Side-chain changes in a nanobody against a DUF3575 domain-containing protein

The site on this DUF3575 domain-containing protein, from the FCB group of bacteria, poses a problem of mixed chemistry. Aliphatic, aromatic and methionine side chains lie among aspartates and other polar groups, so a binder must cover nonpolar surface without stranding charges or hydrogen-bonding partners. All structures and effects described here come from computation, and however plausible, they have not been tested by experiment.

Target sequence: MRKSPEEVTGKAARYRTDKTHNRRNSMRTAITILILLTAVSFAEEFNRHSFSIAFMPYPEAYRYPDVAYEYAFTKNDAIGFSTTLGVVNRFAYTRKIGYFCLAAGIGYASANLDIDDATRLYTVTAEYRQSFGDNFYTKLVAGGLFASDLPEDMPWIPILQLGFGYGF

Starting nanobody: QVQLVETGGGLVQPGGSLRLSCTASGFQMGARALTWYRQAPGKQRELVAVISIVHGAPNYTDSVRGRFTISRDNTKNMVYLQMNSLKPEDTAVYYCNVRVQVSWGQGTQVTVSS

This is the structural model for those sequences.
Amino acid sequence: MRKSPEEVTGKAARYRTDKTHNRRNSMRTAITILILLTAVSFAEEFNRHSFSIAFMPYPEAYRYPDVAYEYAFTKNDAIGFSTTLGVVNRFAYTRKIGYFCLAAGIGYASANLDIDDATRLYTVTAEYRQSFGDNFYTKLVAGGLFASDLPEDMPWIPILQLGFGYGF
Amino acid sequence: QVQLVETGGGLVQPGGSLRLSCTASGFQMGARALTWYRQAPGKQRELVAVISIVHGAPNYTDSVRGRFTISRDNTKNMVYLQMNSLKPEDTAVYYCNVRVQVSWGQGTQVTVSS
């Protein structure tokens, strides 16, 4: 029976008298915690959807903004799709950790929509989002982009983006 | 398929500047990485700079960082390499490249000499 943090800790100490019983109780406890975490996540009020637009803030690259949609399946976890004019397409998972989000993505870039000629992309980024009101935010994105068409001795390039989003 | 033509090389004194151009045909600049390489006599071809249109900033090899600037003009389907504060060690044939299907051009000779 798990009713308090002290009981959870105390129950671990009492499991030493039945090793098979202790393993089954640990599994039941883990399943129960997972169910409770899932239920808490679904009950929380937060913006489930967002659209955003972002650009790199230097003259050589900012002309083609990245447009993204993101779905938050928990308050801290989201998946998203972003595109730059259909030429670069990316899926990403984003996790909120404290004041920042960490994101990892995979994607493709193809000027002619030919998947056999497409460049594979991988991204690892940190994001800071500043909300104003219930629905709007700005974001600063920094990290690295890895691509199959980058040279072997420079297989990644830095990411820096500024963006604006609307959640609902 | 892809055809790349490098221009803008020449003879320049140390401390001088040159602007290289790369014209691509049969290829949309799109999201693909565009690179400048150079090859000095008797040496292997080495990376100089890379630019991508999406998410990434330009990147440079350490020996040219702060002196060279890669850029692109989307309306002209061209890539540029602005080379400032040139040194004799920058003497090489410069090539641009794209990795959809690797196709090397003739390159453009840059000679930095007194």

Residues are numbered sequentially along each chain, not by an antibody scheme. Each mutant is made from, and compared with, the current lead, which is initially the starting nanobody.

V50→D, in CDR2, is predicted to impair binding. The valine rests against target M154, and the mutant cannot be placed reliably on the target. Burying a carboxylate beside a methionine would cost hydration with no opposite charge in return, a likely reason for the loss.

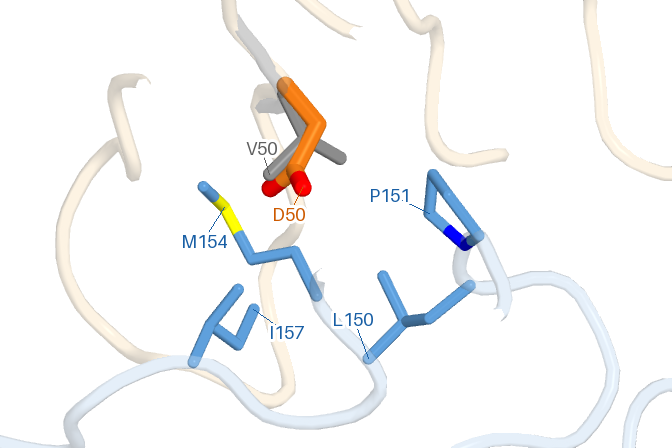
V50→D overlaid on the earlier pose near target L150, P151, M154 and I157, with the old side chain gray, the new one orange and target residues blue. In every panel, a dashed line is a polar contact in that particular model; the description keeps to bonds found in a majority of the models.

With R32→S in CDR1 and P58→W in CDR2, predicted affinity falls. Binder R32 only grazes target A111, N112, D117 and D149, and binder P58 lies at the edge of target Y58. The mutant's pose is uncertain, so lost charge cannot be distinguished from added bulk as the cause.

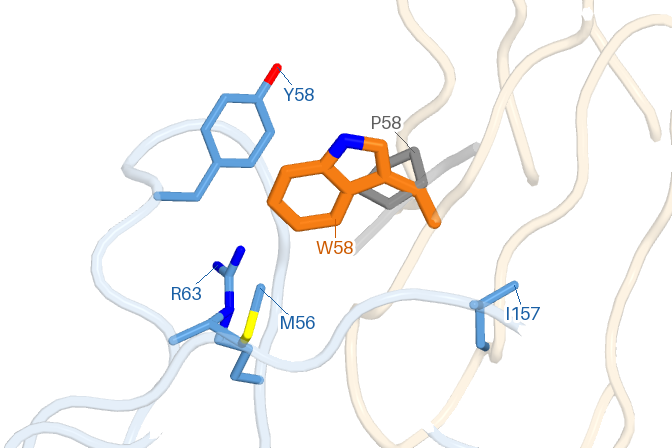
P58→W with target M56, Y58, R63 and I157.

I53→Q and N59→F, both in CDR2, leave predicted binding essentially unchanged. Binder residue 53 trades packing against target Y64 for a hydrogen bond to target D149, while F59 keeps the asparagine's contact with target M154 but not with P158. Neighboring binder residues also exchange partners, and the gains and losses seem to cancel. The current lead is kept.

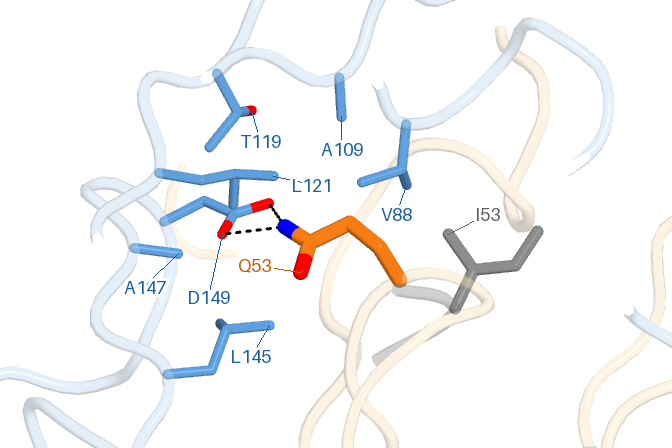
I53→Q, with the old binder overlaid on the new pose, near target V88, A109, L121 and D149.

Predicted binding is reduced by R32→I alone, and no dependable pose emerges. This isolates the binder's arginine as useful despite its light contacts. Its positive charge may complement target D117 and D149, which a branched hydrocarbon cannot do.

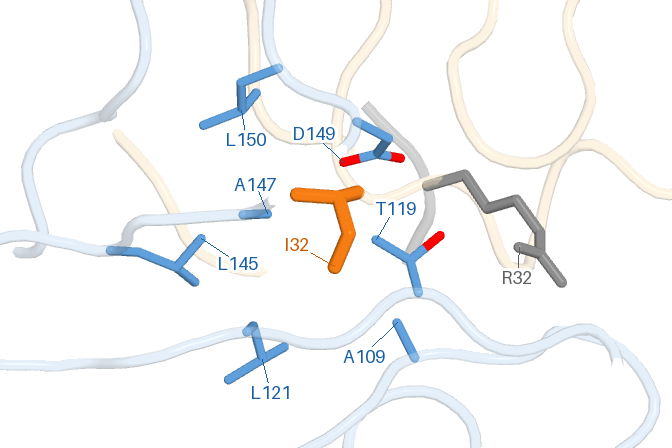
R32→I with target A109, T119, L121 and D149.

Combining R32→I with the CDR2 mutation I51→V is also predicted to impair binding, again with an unresolved pose. Binder I51 has only a marginal contact with target E60. Since R32→I is unfavorable by itself, the result says little about the valine, except that it provides no rescue.

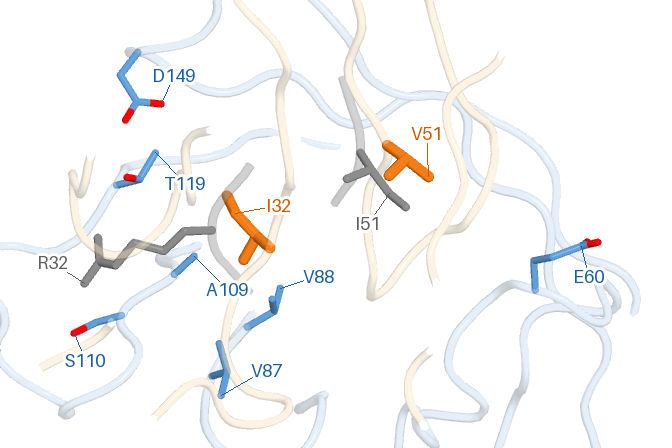
R32→I and I51→V with target E60, A109, T119 and D149.

Predicted affinity falls for the CDR2 pair H55→N and G56→K. Binder H55 lies against target D66, L145, I159 and Q161 and hydrogen-bonds to the last, while binder G56 skirts target M56, Y58, A61 and the I157–I159 stretch. Asparagine offers less surface than the ring, and lysine may crowd a spot suited to glycine, but there is no trustworthy model of the mutant complex to test either idea.

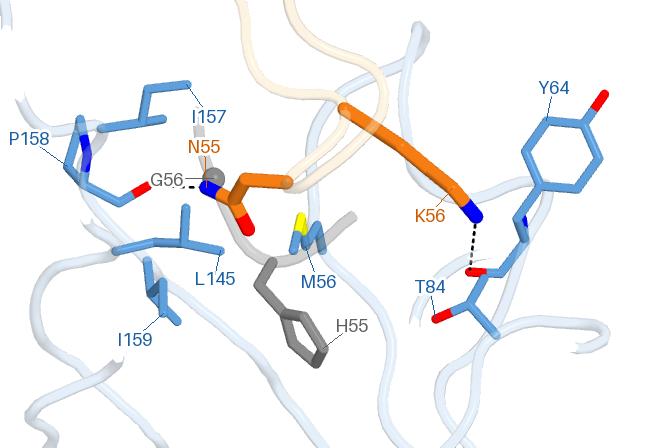
H55→N and G56→K with target M56, Y64, T84, L145 and I159.

R32→Y with R99→Y, the latter in CDR3, reduces predicted binding and leaves the placement in doubt. In the current lead, binder R99 lies against target D149 and hydrogen-bonds to the backbone of target L150. Together the mutations remove positive charge near the target's aspartates, which a tyrosine hydroxyl probably cannot replace.

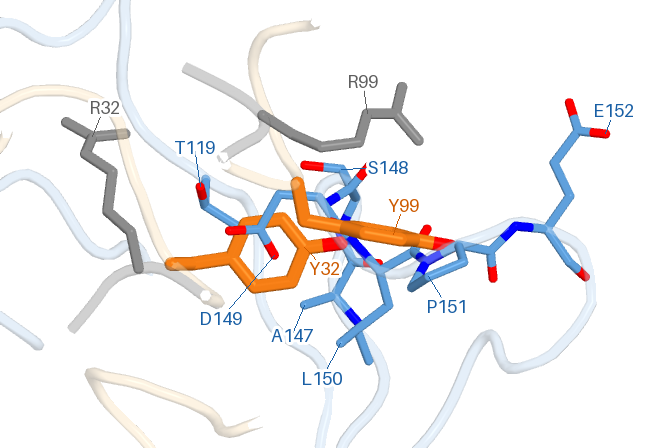
R99→Y and R32→Y overlaid on the earlier pose near target T119, D149, L150 and E152.

With G30→K in CDR1, predicted affinity rises. The glycine has no steady partner, whereas the lysine packs against target V87 and A111, suggesting that its methylene chain is useful here. Binder A31 also gains target S110 and A111, and binder I53 takes over target V88 from binder V54. The added CDR1 packing apparently outweighs binder H55's loss of packing against target I159 and Q161. This mutant becomes the current lead.

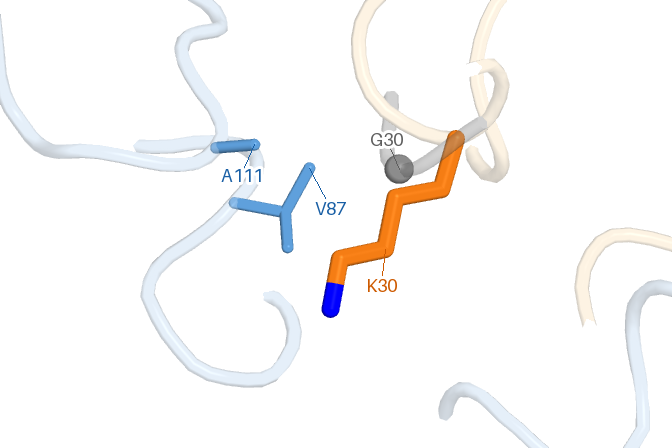
G30→K with target V87 and A111.

Predicted binding is about the same after S52→I in CDR2. The isoleucine retains the serine's contact with target I157 and adds L150, and binder R99 reaches target S148. However, binder A33 loses its backbone hydrogen bond to target D149, and binder I53 leaves target A109. The extra nonpolar contact seems to be offset nearby, and the mutation is not retained.

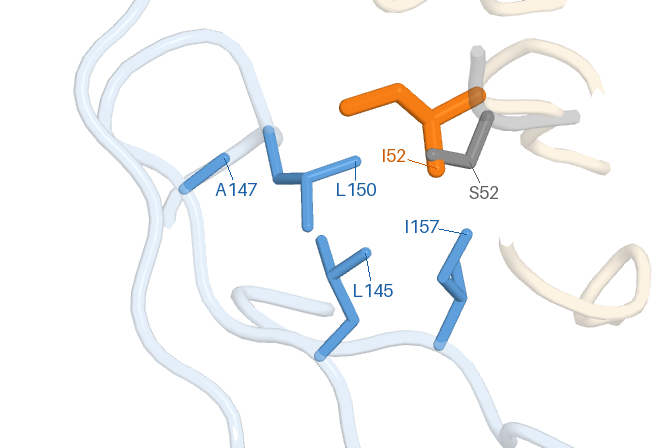
S52→I with target L145, A147, L150 and I157.

N59→D with R99→Y is predicted to impair binding severely. In the current lead, binder N59 sits against target M154 and P158 and hydrogen-bonds to the backbone of W156, while binder R99 contacts target D149. Aspartate lacks the amide's hydrogen-bond donor, and both mutations make the binder more negative near an acidic loop. Either could matter, and no reliable pose is obtained.

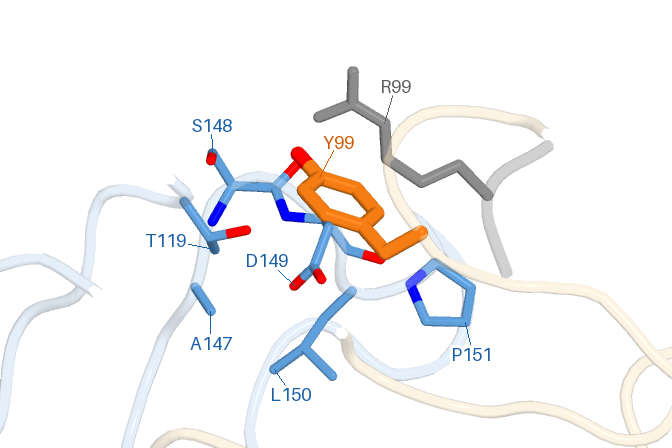
R99→Y overlaid on the earlier pose near target S148, D149, L150 and P151.

Predicted affinity falls sharply with R32→S and R99→W, and the binding geometry becomes uncertain. In the current lead, binder R32 forms a salt bridge with target D117. Serine cannot reproduce it, and tryptophan puts a bulky neutral ring where binder R99 meets target D149. As with the double tyrosine mutant, losing both cations is a plausible explanation.

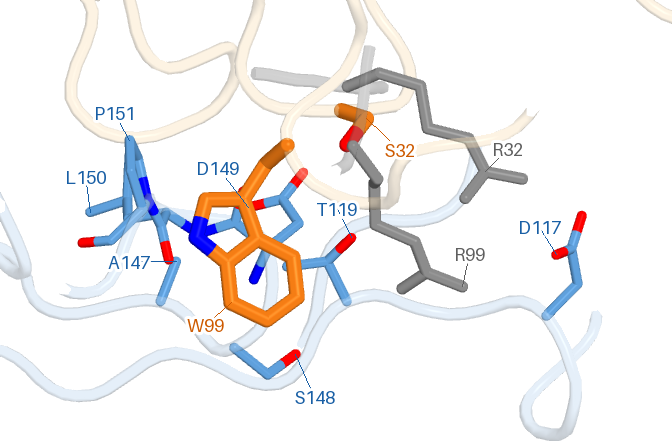
R99→W and R32→S overlaid on the earlier pose near target D117, T119, D149 and L150.

A31→S in CDR1 and I53→P in CDR2 are predicted to improve binding greatly. The serine keeps the alanine's contacts with target S110 and A111, adds A109, and hydrogen-bonds to the backbone of A111. The proline retains target A109 but gives up V88 and L121, while binder V54 gains target V87 and V88. Binder A57 loses its packing and backbone hydrogen bond with target P158. The new hydrogen bond and a stiffer CDR2 could each contribute, but neither mutation is tested alone. Both enter the current lead.

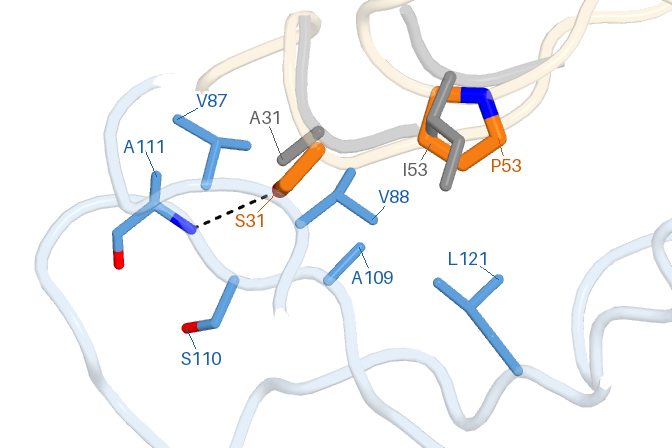
A31→S and I53→P with target V87, V88, A109, S110 and A111.

Predicted binding is much reduced by R32→K with I51→K. Binder K32 preserves the arginine's salt bridge and hydrogen bond to target D117, and binder K51, like the isoleucine, only brushes target I157, now along with E60. Elsewhere some contacts form, while binder H55, P58 and N59 lose target T84, Y58 and I157, respectively. These shifts do not readily explain so large a fall. Residue 51 usually faces a nanobody's core, so lysine there may disturb CDR2, though R32→K cannot be excluded.

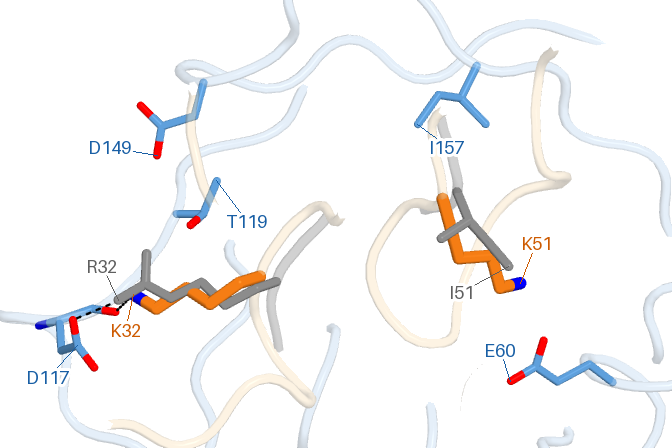
R32→K and I51→K with target E60, D117, D149 and I157.

For V50→A with S52→E, predicted affinity drops steeply, with no well-defined complex. In the current lead, binder V50 nestles among target L150, P151, M154 and I157, and binder S52 lightly contacts I157. Alanine would fill less of this nonpolar patch, and glutamate would bring a charge to its edge. Their separate effects are unknown, but the result agrees with that of V50→D.

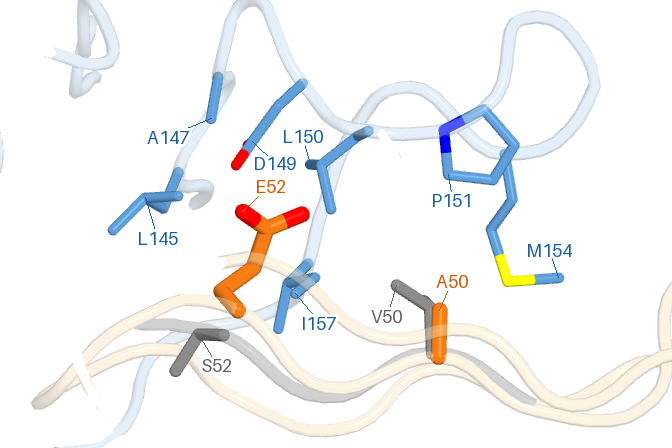
V50→A and S52→E overlaid on the earlier pose near target L150, P151, M154 and I157.

Predicted binding is improved by A33→V in CDR1 with A57→Y in CDR2. The valine packs against target D149 as well as L150, in place of the alanine's backbone hydrogen bond to D149. The tyrosine extends residue 57's reach from target Y58 to M56 and I159, and hydrogen-bonds to Q161 and the backbone of L160. Binder L47 gains target D153, while binder K30 loses target V87. A ring bearing a hydroxyl appears well matched to this mixed surface, although the valine may share the credit. Both mutations are kept.

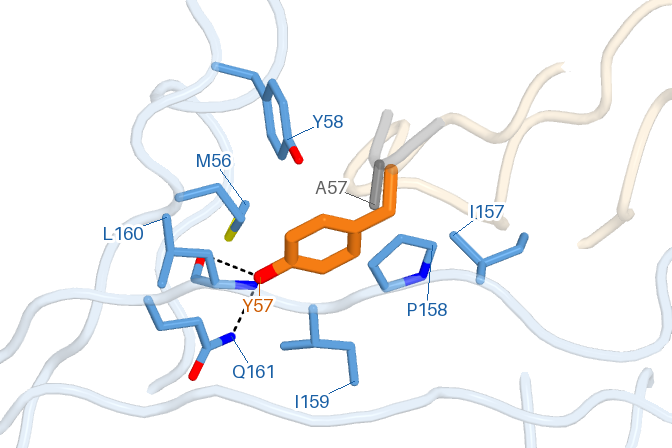
A57→Y with target M56, Y58, I159, L160 and Q161.

This mutant is the best design overall, carrying G30→K, A31→S, A33→V, I53→P and A57→Y. Its interface is modelled with confidence, and its predicted binding is far better than that of the starting nanobody.

Final nanobody: QVQLVETGGGLVQPGGSLRLSCTASGFQMKSRVLTWYRQAPGKQRELVAVISPVHGYPNYTDSVRGRFTISRDNTKNMVYLQMNSLKPEDTAVYYCNVRVQVSWGQGTQVTVSS

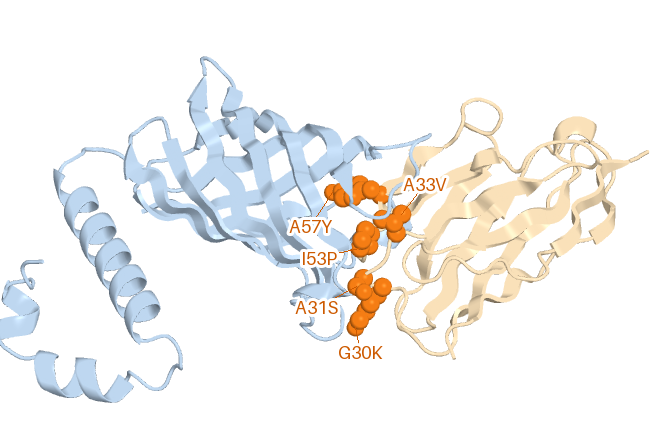
The final complex, with the target pale blue, the binder pale orange and side chains that differ from the start as orange spheres.

For this target, the predictions favor a CDR1 with lysine at binder position 30 and a small hydrogen-bonding residue at 31, both against target A111, and arginines at 32 and 99 facing target D117 and D149. They favor nonpolar side chains at binder 33, 47 and 50 over the target's L150–I157 stretch, with P53 against target A109 and V54 against target V87 and V88. Binder H55, Y57 and N59 complete the interface by combining packing with hydrogen bonds, to target T84, L160 and Q161, and W156, respectively.

The predictions argue most directly against aspartate at binder 50 and isoleucine at 32. Paired mutations also caution against removing both arginines, shrinking V50, placing acids at 52 or 59, introducing lysine at 51 or 56, and putting tryptophan at 58. Extra hydrophobic bulk at 52, or at 59 alongside Q53, brings no predicted gain.